Side-chain changes in a minibinder for a bacterial ABC-type ATPase

Target, from a bacterial ABC-type ATPase with a predicted acetyltransferase domain (possibly just one domain of the protein): MGKRLSKKVKFLLQKSRESALLAVEIYNKPNMTFRSGGYIVLMIIAWTSLFHAIFERQKVKYFYKNKGGRYIRVDSEKKAWELKKCLNKYFKNNNPPERKNL

Starting binder, a 91-residue minibinder: MSKQKKILIKFAKAAVAAMKDPKSKKNAKKFDKALEKVVINADPQLVNDAMILGAHIMISGPGKKSEKKYLKLIDKLPKKDIFDLFEELQQ

Predicted starting complex, target first:
């Protein structure tokens, strides 16, 4: 696996950036609180898309399967892992080192 | 300077620039390139640090998006992982 990234990985990274920037724009609206649901949802989407890009590059199938081993689909699209699942899969399979400043 | 610290510095600079001028295609491209470096070098420590740093950059108030603040933060990233931060955001 070289340093070249596929179009799919680049798309997922663009989605991550766009979600993060939209979250910032929503935060700037009058009457918004720090914990508004819209801001938090977009932040979660940005993080999730980053993990999907990592999994895509690493050839990890980040989609749910039913008991028969077939991919679960929503509106004809595979049901992808949400952030909690991504975190569990990524860090349980890649034990993070002690969290210290670099 | 470590490779991971260089990647985090590039990420922080790109993120702040993109937030200051979201319409700039140049800034969007820089941000995408910074994210690509995180993906290419996806060491668990780097990914954890990038997510925590990114959360701090995105959570800070709108008028406080200072590149200098986040460059200093890289040396003093909190001693919690992204699971802890995720739980805090749900409160």
């Amino acid at each position: 696996m070289g340093k070249r990234l596929s179009k799919k990985v680049k798309f997922l990274l663009q989605k991550s950036r766009e979600s993060a920037l939209l979250a910032v724009e929503i935060y700037n609206k009058p009457n918004m609180t720090f914990r508004s649901g819209g801001y938090i949802v977009l932040m979660i989407i940005a993080w999730t898309s980053l993990f999907h890009a990592i999994f895509e590059r690493q050839k990890v199938k980040y989609f749910y399967k039913n008991k028969g081993g077939r991919y679960i689909r929503v509106d004809s699209e595979k049901k992808a892992w949400e952030l909690k699942k991504c975190l569990n899969k990524y860090f349980k399979n890649n034990n993070p080192p002690e969290r210290k400043n670099l | 300077m470590s490779k991971q610290k260089k990647i985090l510095i590039k990420f922080a600079k790109a993120a702040v620039a993109a937030m200051k001028d979201p319409k700039s295609k140049k800034n969007a491209k820089k941000f995408d390139k910074a994210l690509e470096k995180v993906v290419i070098n996806a060491d668990p420590q780097l990914v954890n640090d990038a997510m925590i740093l990114g959360a701090h950059i995105m959570i800070s108030g709108p008028g406080k998006k200072s590149e200098k603040k986040y460059l200093k933060l890289i040396d003093k990233l909190p001693k919690k992982d992204i699971f802890d931060l995720f739980e805090e955001l749900q409160q």

The site is mostly helical. The starting binder's second helix lies along target Leu5, Leu13 and Arg17, while its third and fifth cover a hydrophobic surface that includes target Met43, Trp47, Phe51, Leu87 and Phe91. All structures and binding outcomes here are computational estimates, and none has been measured. Each mutant is made from, and compared with, the best design so far, called the incumbent.

1. Binder Leu77 to Val shortens a loop residue with no steady target contact. The substitution is predicted to be tolerated, with no real gain, so the incumbent stays. Valine only grazes target Arg99, which suggests the interface asks little of this side chain.

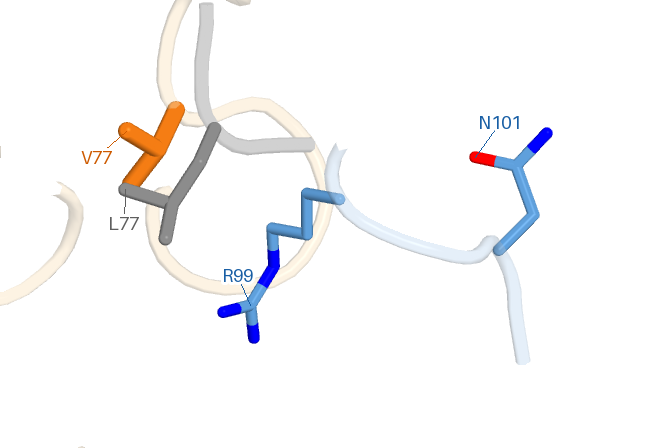
Binder Leu77 to Val near target Arg99 and Asn101, with the old side chain gray, the new one orange and target residues blue. In every panel, a dashed line is a polar contact in that particular model; only those that persist from model to model count as bonds in the text.

2. Binder Pro62 to Leu replaces a loop proline that brushes target Asn28. This is predicted to be very damaging. The mutant has no reliable bound pose, perhaps because the loop depends on proline's rigidity.

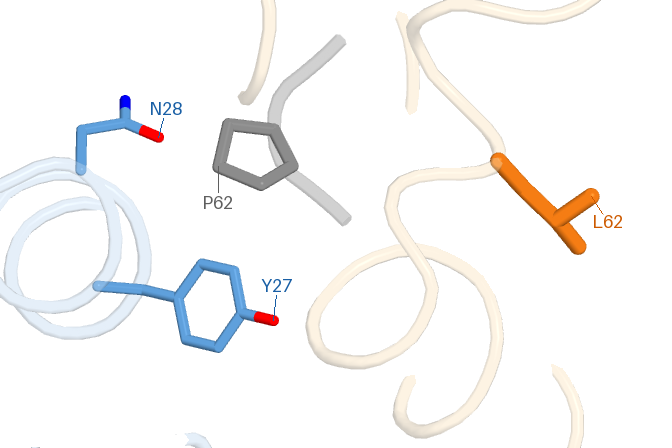
Binder Pro62 to Leu, overlaid on the incumbent's pose, near target Tyr27 and Asn28.

3. Binder Asp81 to Lys reverses the charge of a loop residue that makes no lasting target contact. It is expected to hurt badly, and no convincing complex emerges. Contacts don't explain this, though extra positive charge may be unwelcome near such a basic target.

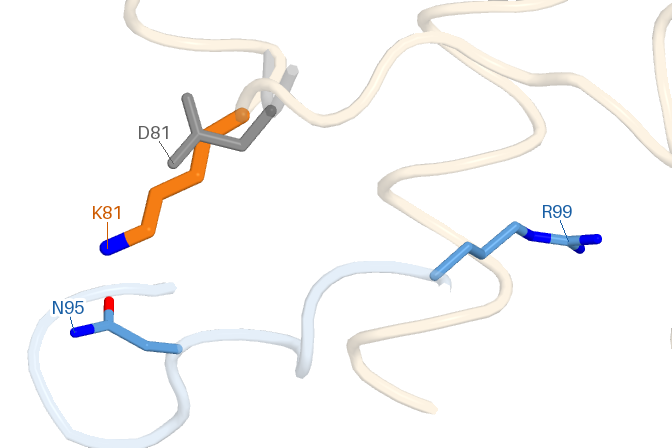
Binder Asp81 to Lys with target Asn95 and Arg99.

4. Binder Pro62 to Glu puts an acid in place of the proline skimming target Asn28. The prediction is again severe damage. Glutamate finds no steady partner, and distant contacts go, including binder Ala55 against target Trp47. With both greasy and charged replacements faring poorly, loop shape is the likelier issue.

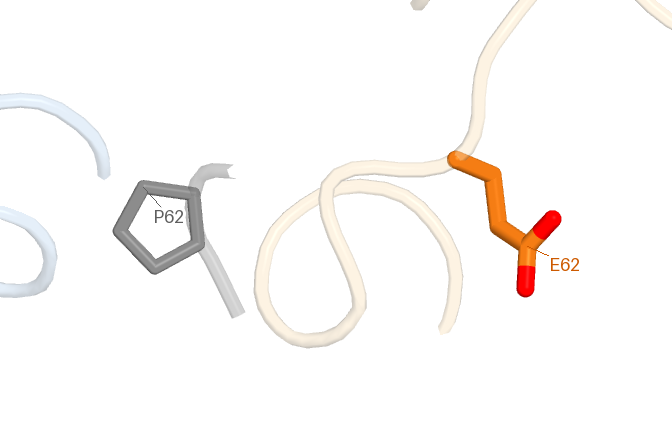
Binder Pro62 to Glu, with the old binder overlaid on the new pose and no target residue near enough to draw.

5. Binder Asp32 to Asn and Phe86 to Met come together. The aspartate forms a salt bridge with target Arg17, and the phenylalanine rests on target Ile44 and Leu83. The pair is expected to hurt greatly, leaving no dependable pose. Losing either the charge or the rigid ring could be responsible.

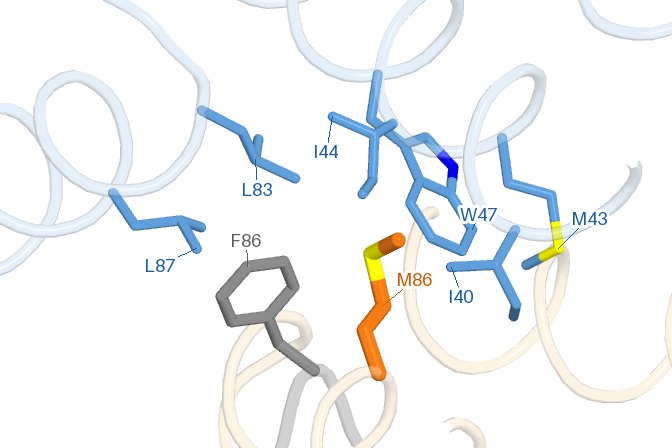
Binder Phe86 to Met among target Ile40, Met43, Ile44, Trp47, Leu83 and Leu87.

6. Binder Pro78 to Leu changes a loop residue in glancing contact with target Arg99. Heavy damage is predicted. Leucine makes no steady contact, binder Phe86 shifts from target Ile44 to Leu87, and binder Val39 loses target Ala53. The proline may help position the nearby fifth helix.

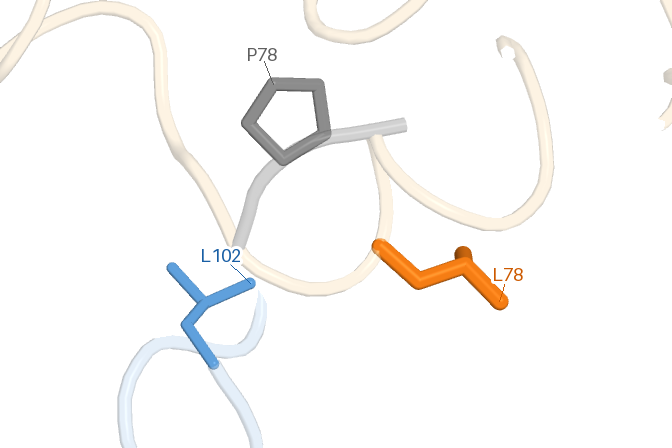
Binder Pro78 to Leu near target Leu102, with the old binder overlaid on the new pose.

7. Binder Leu8 to Val and Ala42 to Gly trim two residues. The leucine touches target Leu102, while the alanine sits against target Ile54 and makes a backbone hydrogen bond to target Tyr90. Together they are predicted to be highly damaging, and the pose becomes uncertain. Reduced packing or a floppier loop could explain it, but the two cannot be separated.

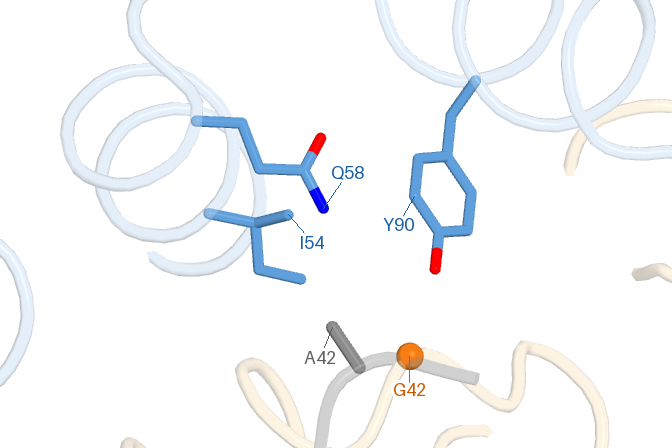
Binder Ala42 to Gly, overlaid on the incumbent's pose, with target Ile54, Gln58 and Tyr90.

8. Binder Pro78 to Ala puts a small residue where proline grazes target Arg99. It is expected to hurt, though less than leucine. Alanine has no steady contact, and binder Ala28 loses its backbone hydrogen bond to target Arg17. Both replacements fit a structural role for this proline.

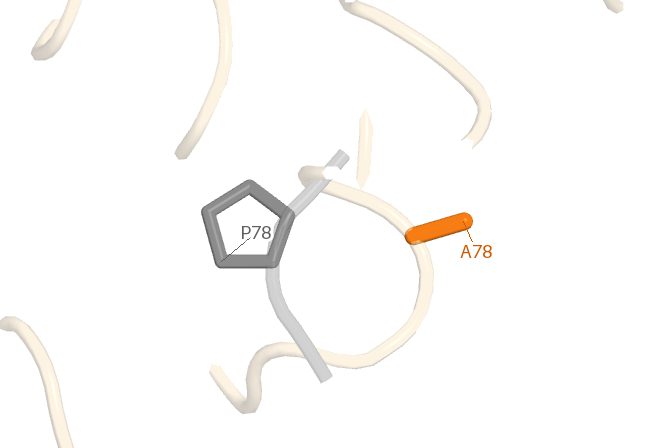
Binder Pro78 to Ala, with the old binder overlaid on the new pose and no target residue within drawing range.

9. Binder Gln4 to Phe puts an aromatic ring on the first helix, where glutamine just reaches target Leu102. The substitution is predicted to be very damaging, with no trustworthy pose. So slight an original contact offers no clear explanation.

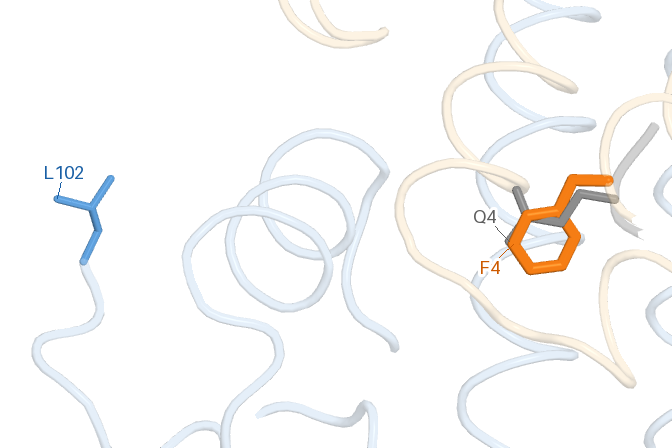
Binder Gln4 to Phe beside target Leu102.

10. Binder Ile40 to His alters a second-helix residue lying against target Lys3 and Leu5. This is expected to hurt severely. No reliable complex is found, and a polar ring is plausibly a poor match for the leucine and the lysine's hydrocarbon stem.

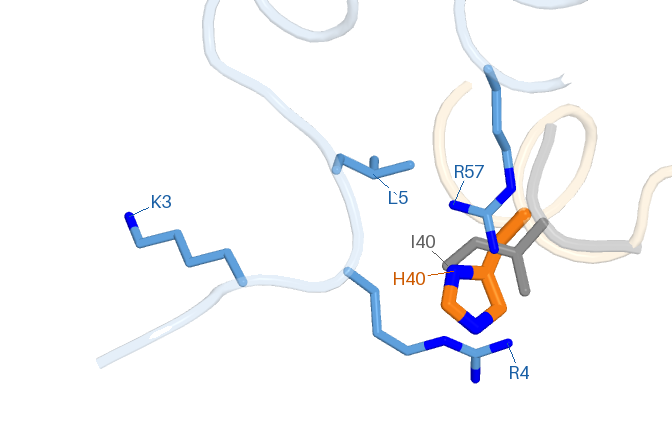
Binder Ile40 to His with target Lys3, Arg4, Leu5 and Arg57.

11. Binder Asp43 to Thr and Met58 to Leu are made together. The loop aspartate hardly reaches target Tyr90, and the third-helix methionine contacts target Ala20 and Met43. The pair is predicted to be advantageous and becomes the incumbent. Thr43 makes a backbone hydrogen bond to target Tyr90, while Leu58 keeps target Met43 and trades Ala20 for Val24. Either a better-seated loop or a snugger hydrophobic fit could account for the gain.

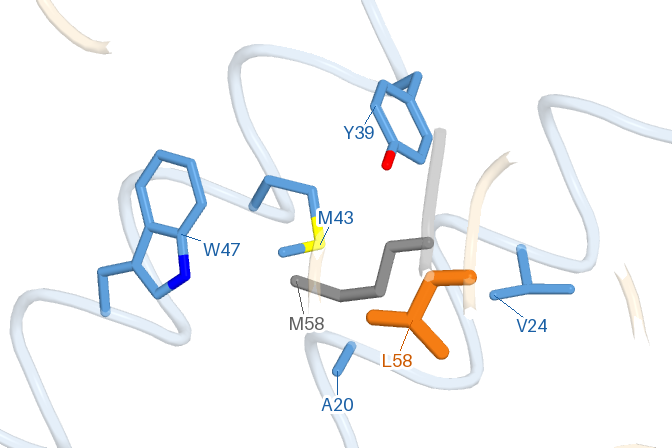
Binder Met58 to Leu among target Ala20, Val24, Tyr39, Met43 and Trp47.

12. Binder Glu36 to Asp shortens a second-helix side chain that lies across target Leu5 and Leu13. Although the charge is unchanged, it is expected to hurt badly. Aspartate keeps target Leu5 and gains a salt bridge to target Lys10, but loses Leu13. Glutamate's longer hydrocarbon stem may matter more than that new ion pair.

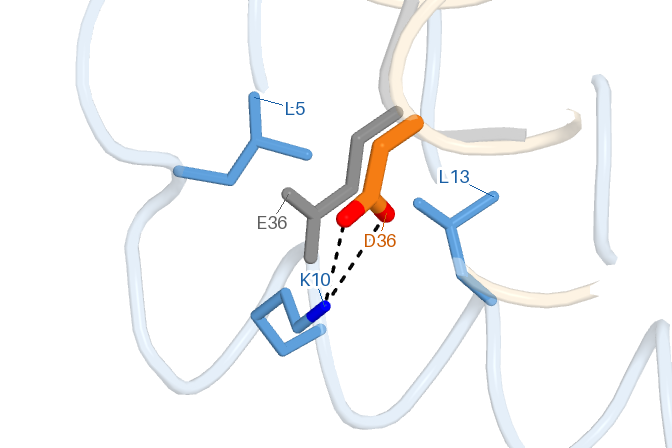
Binder Glu36 to Asp with target Leu5, Lys10 and Leu13.

13. Binder Phe83 to Leu removes a fifth-helix ring that rests on target Leu87 and Phe91. This is predicted to be tolerated without improvement, so it is not kept. Leucine holds target Leu87 but not Phe91, while binder Phe86 regains target Ile44. The ring's contact with Phe91 appears dispensable.

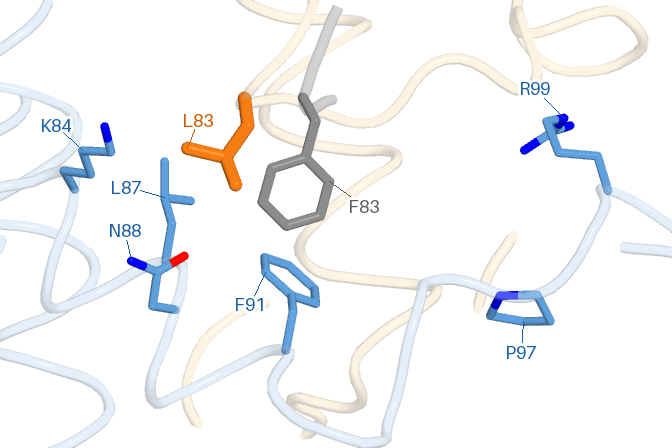
Binder Phe83 to Leu near target Lys84, Leu87, Asn88 and Phe91.

14. Binder Phe83 to Trp enlarges that same ring against target Leu87 and Phe91. It is expected to help, and this mutant takes over as incumbent. Tryptophan also keeps only target Leu87, while binder Ile82 now meets target Trp47 and binder Phe86 meets target Ile44. Since the leucine mutant also restores the Ile44 contact, the benefit may come from the larger ring seating the whole helix better.

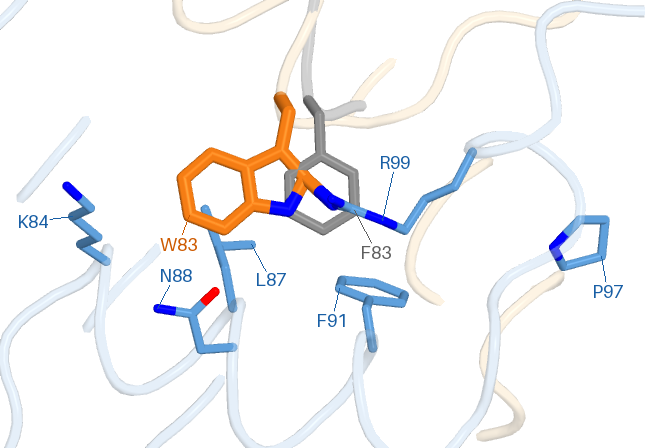
Binder Phe83 to Trp near target Lys84, Leu87, Asn88 and Phe91.

15. Binder Glu36 to Ala strips back the side chain spanning target Leu5 and Leu13. It is predicted to be damaging, though less so than aspartate. Alanine scarcely reaches either leucine. Both results suggest that length matters here, and alanine's stronger helix preference may soften its loss.

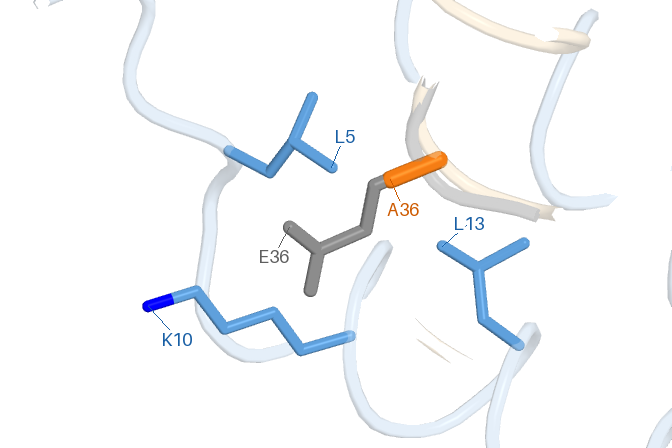
Binder Glu36 to Ala with target Leu5, Lys10 and Leu13.

16. Binder Phe31 to Asn and Val39 to Lys both change the second helix. The phenylalanine leans on target Arg17, and the valine nestles among target Leu13, Ala53, Ile54 and Arg57. The combination is expected to hurt greatly and gives no credible pose. Burying a lysine beside an arginine looks costly, but losing the ring could matter too.

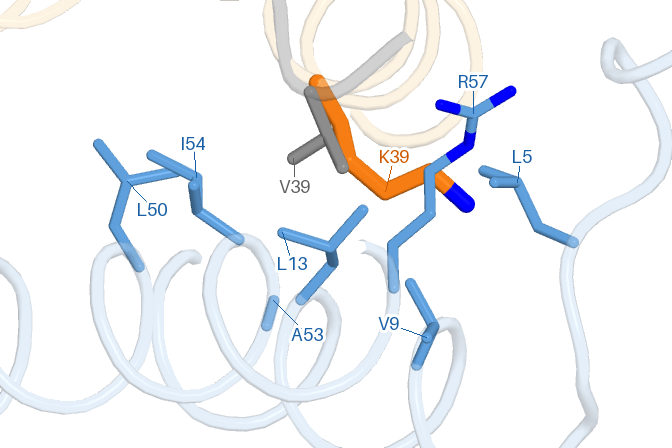
Binder Val39 to Lys, overlaid on the incumbent's pose, among target Leu13, Leu50, Ala53, Ile54 and Arg57.

17. Binder Ala28 to Asp comes with Asp49 to Glu. The alanine touches target Arg17, whereas the third-helix aspartate has no steady partner. The pair is predicted to be very damaging. Asp28 does form a salt bridge with target Arg17, Glu49 remains unpartnered, and binder Ile82 loses target Trp47. The new ion pair evidently does not make up for the cost, which cannot be assigned to either substitution.

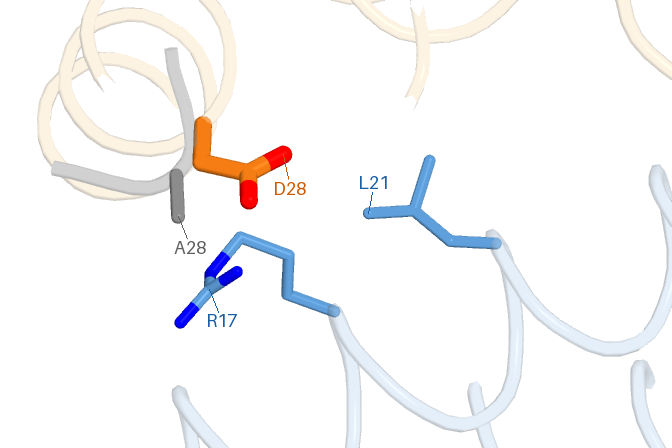
Binder Ala28 to Asp with target Arg17 and Leu21.

18. Binder Phe31 to Tyr adds a hydroxyl to the ring lying on target Arg17. This is predicted to be advantageous and is kept. Tyrosine stays on the arginine, and binder Ala28 recovers its backbone hydrogen bond to it. Binder Ala55 trades contact with target Trp47 for a backbone hydrogen bond to target Tyr39, and binder Ile59 meets target Tyr27. The hydroxyl has no evident partner, so the gain may reflect a small reseating of the binder.

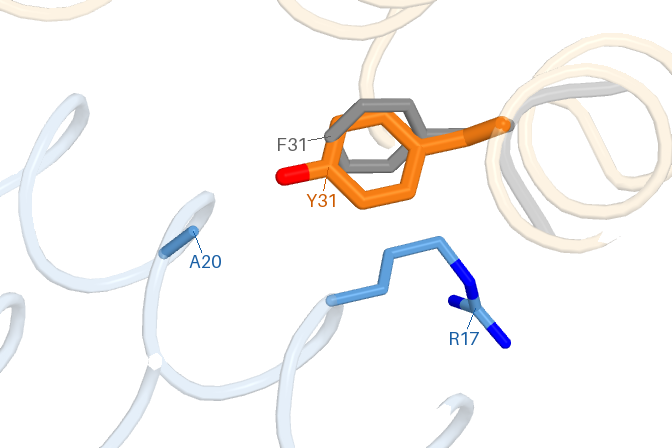
Binder Phe31 to Tyr with target Arg17 and Ala20.

The best design carries Phe31 to Tyr, Asp43 to Thr, Met58 to Leu and Phe83 to Trp. Its modelled interface is confident, and it is predicted to be a large improvement on the start.

Final binder: MSKQKKILIKFAKAAVAAMKDPKSKKNAKKYDKALEKVVINATPQLVNDAMILGAHILISGPGKKSEKKYLKLIDKLPKKDIWDLFEELQQ

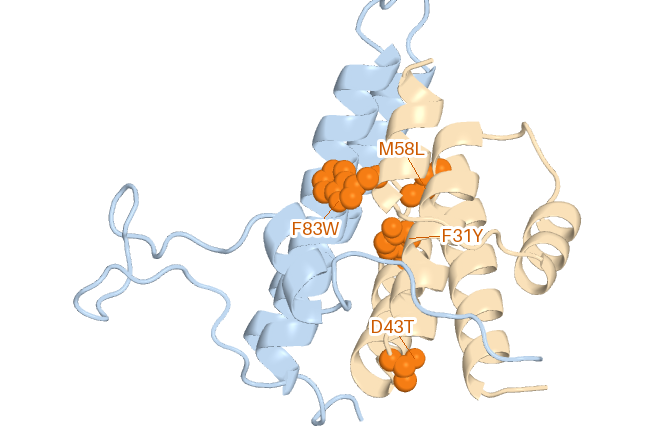
The final complex, with the target pale blue, the binder pale orange and the side chains that differ from the start as orange spheres.

The predictions favor broad hydrophobic coverage of this target. Binder Val47, Met51, Ile82 and Phe86 cover the surface around target Ile44, Trp47 and Phe51, with Trp preferred at binder position 83 against target Leu87. Binder Leu58 fits against target Val24 and Met43, although it was only tested alongside Thr43.

On the second helix, the favored arrangement surrounds target Arg17 with binder Ala28, an aromatic at 31 (Tyr over Phe) and the salt-bridging Asp32. Target Leu5 and Leu13 are best served by a long glutamate at binder position 36 and aliphatic residues at 39 and 40. The preferences for Ala28, Asp32, Val39 and Phe86 are less certain, because they were changed only in pairs.

The predictions argue against shortening binder Glu36, putting histidine at 40, or assuming that a new salt bridge will help. They also favor keeping binder Gln4, Pro62, Pro78 and Asp81, which make little target contact yet fare poorly in every replacement tried.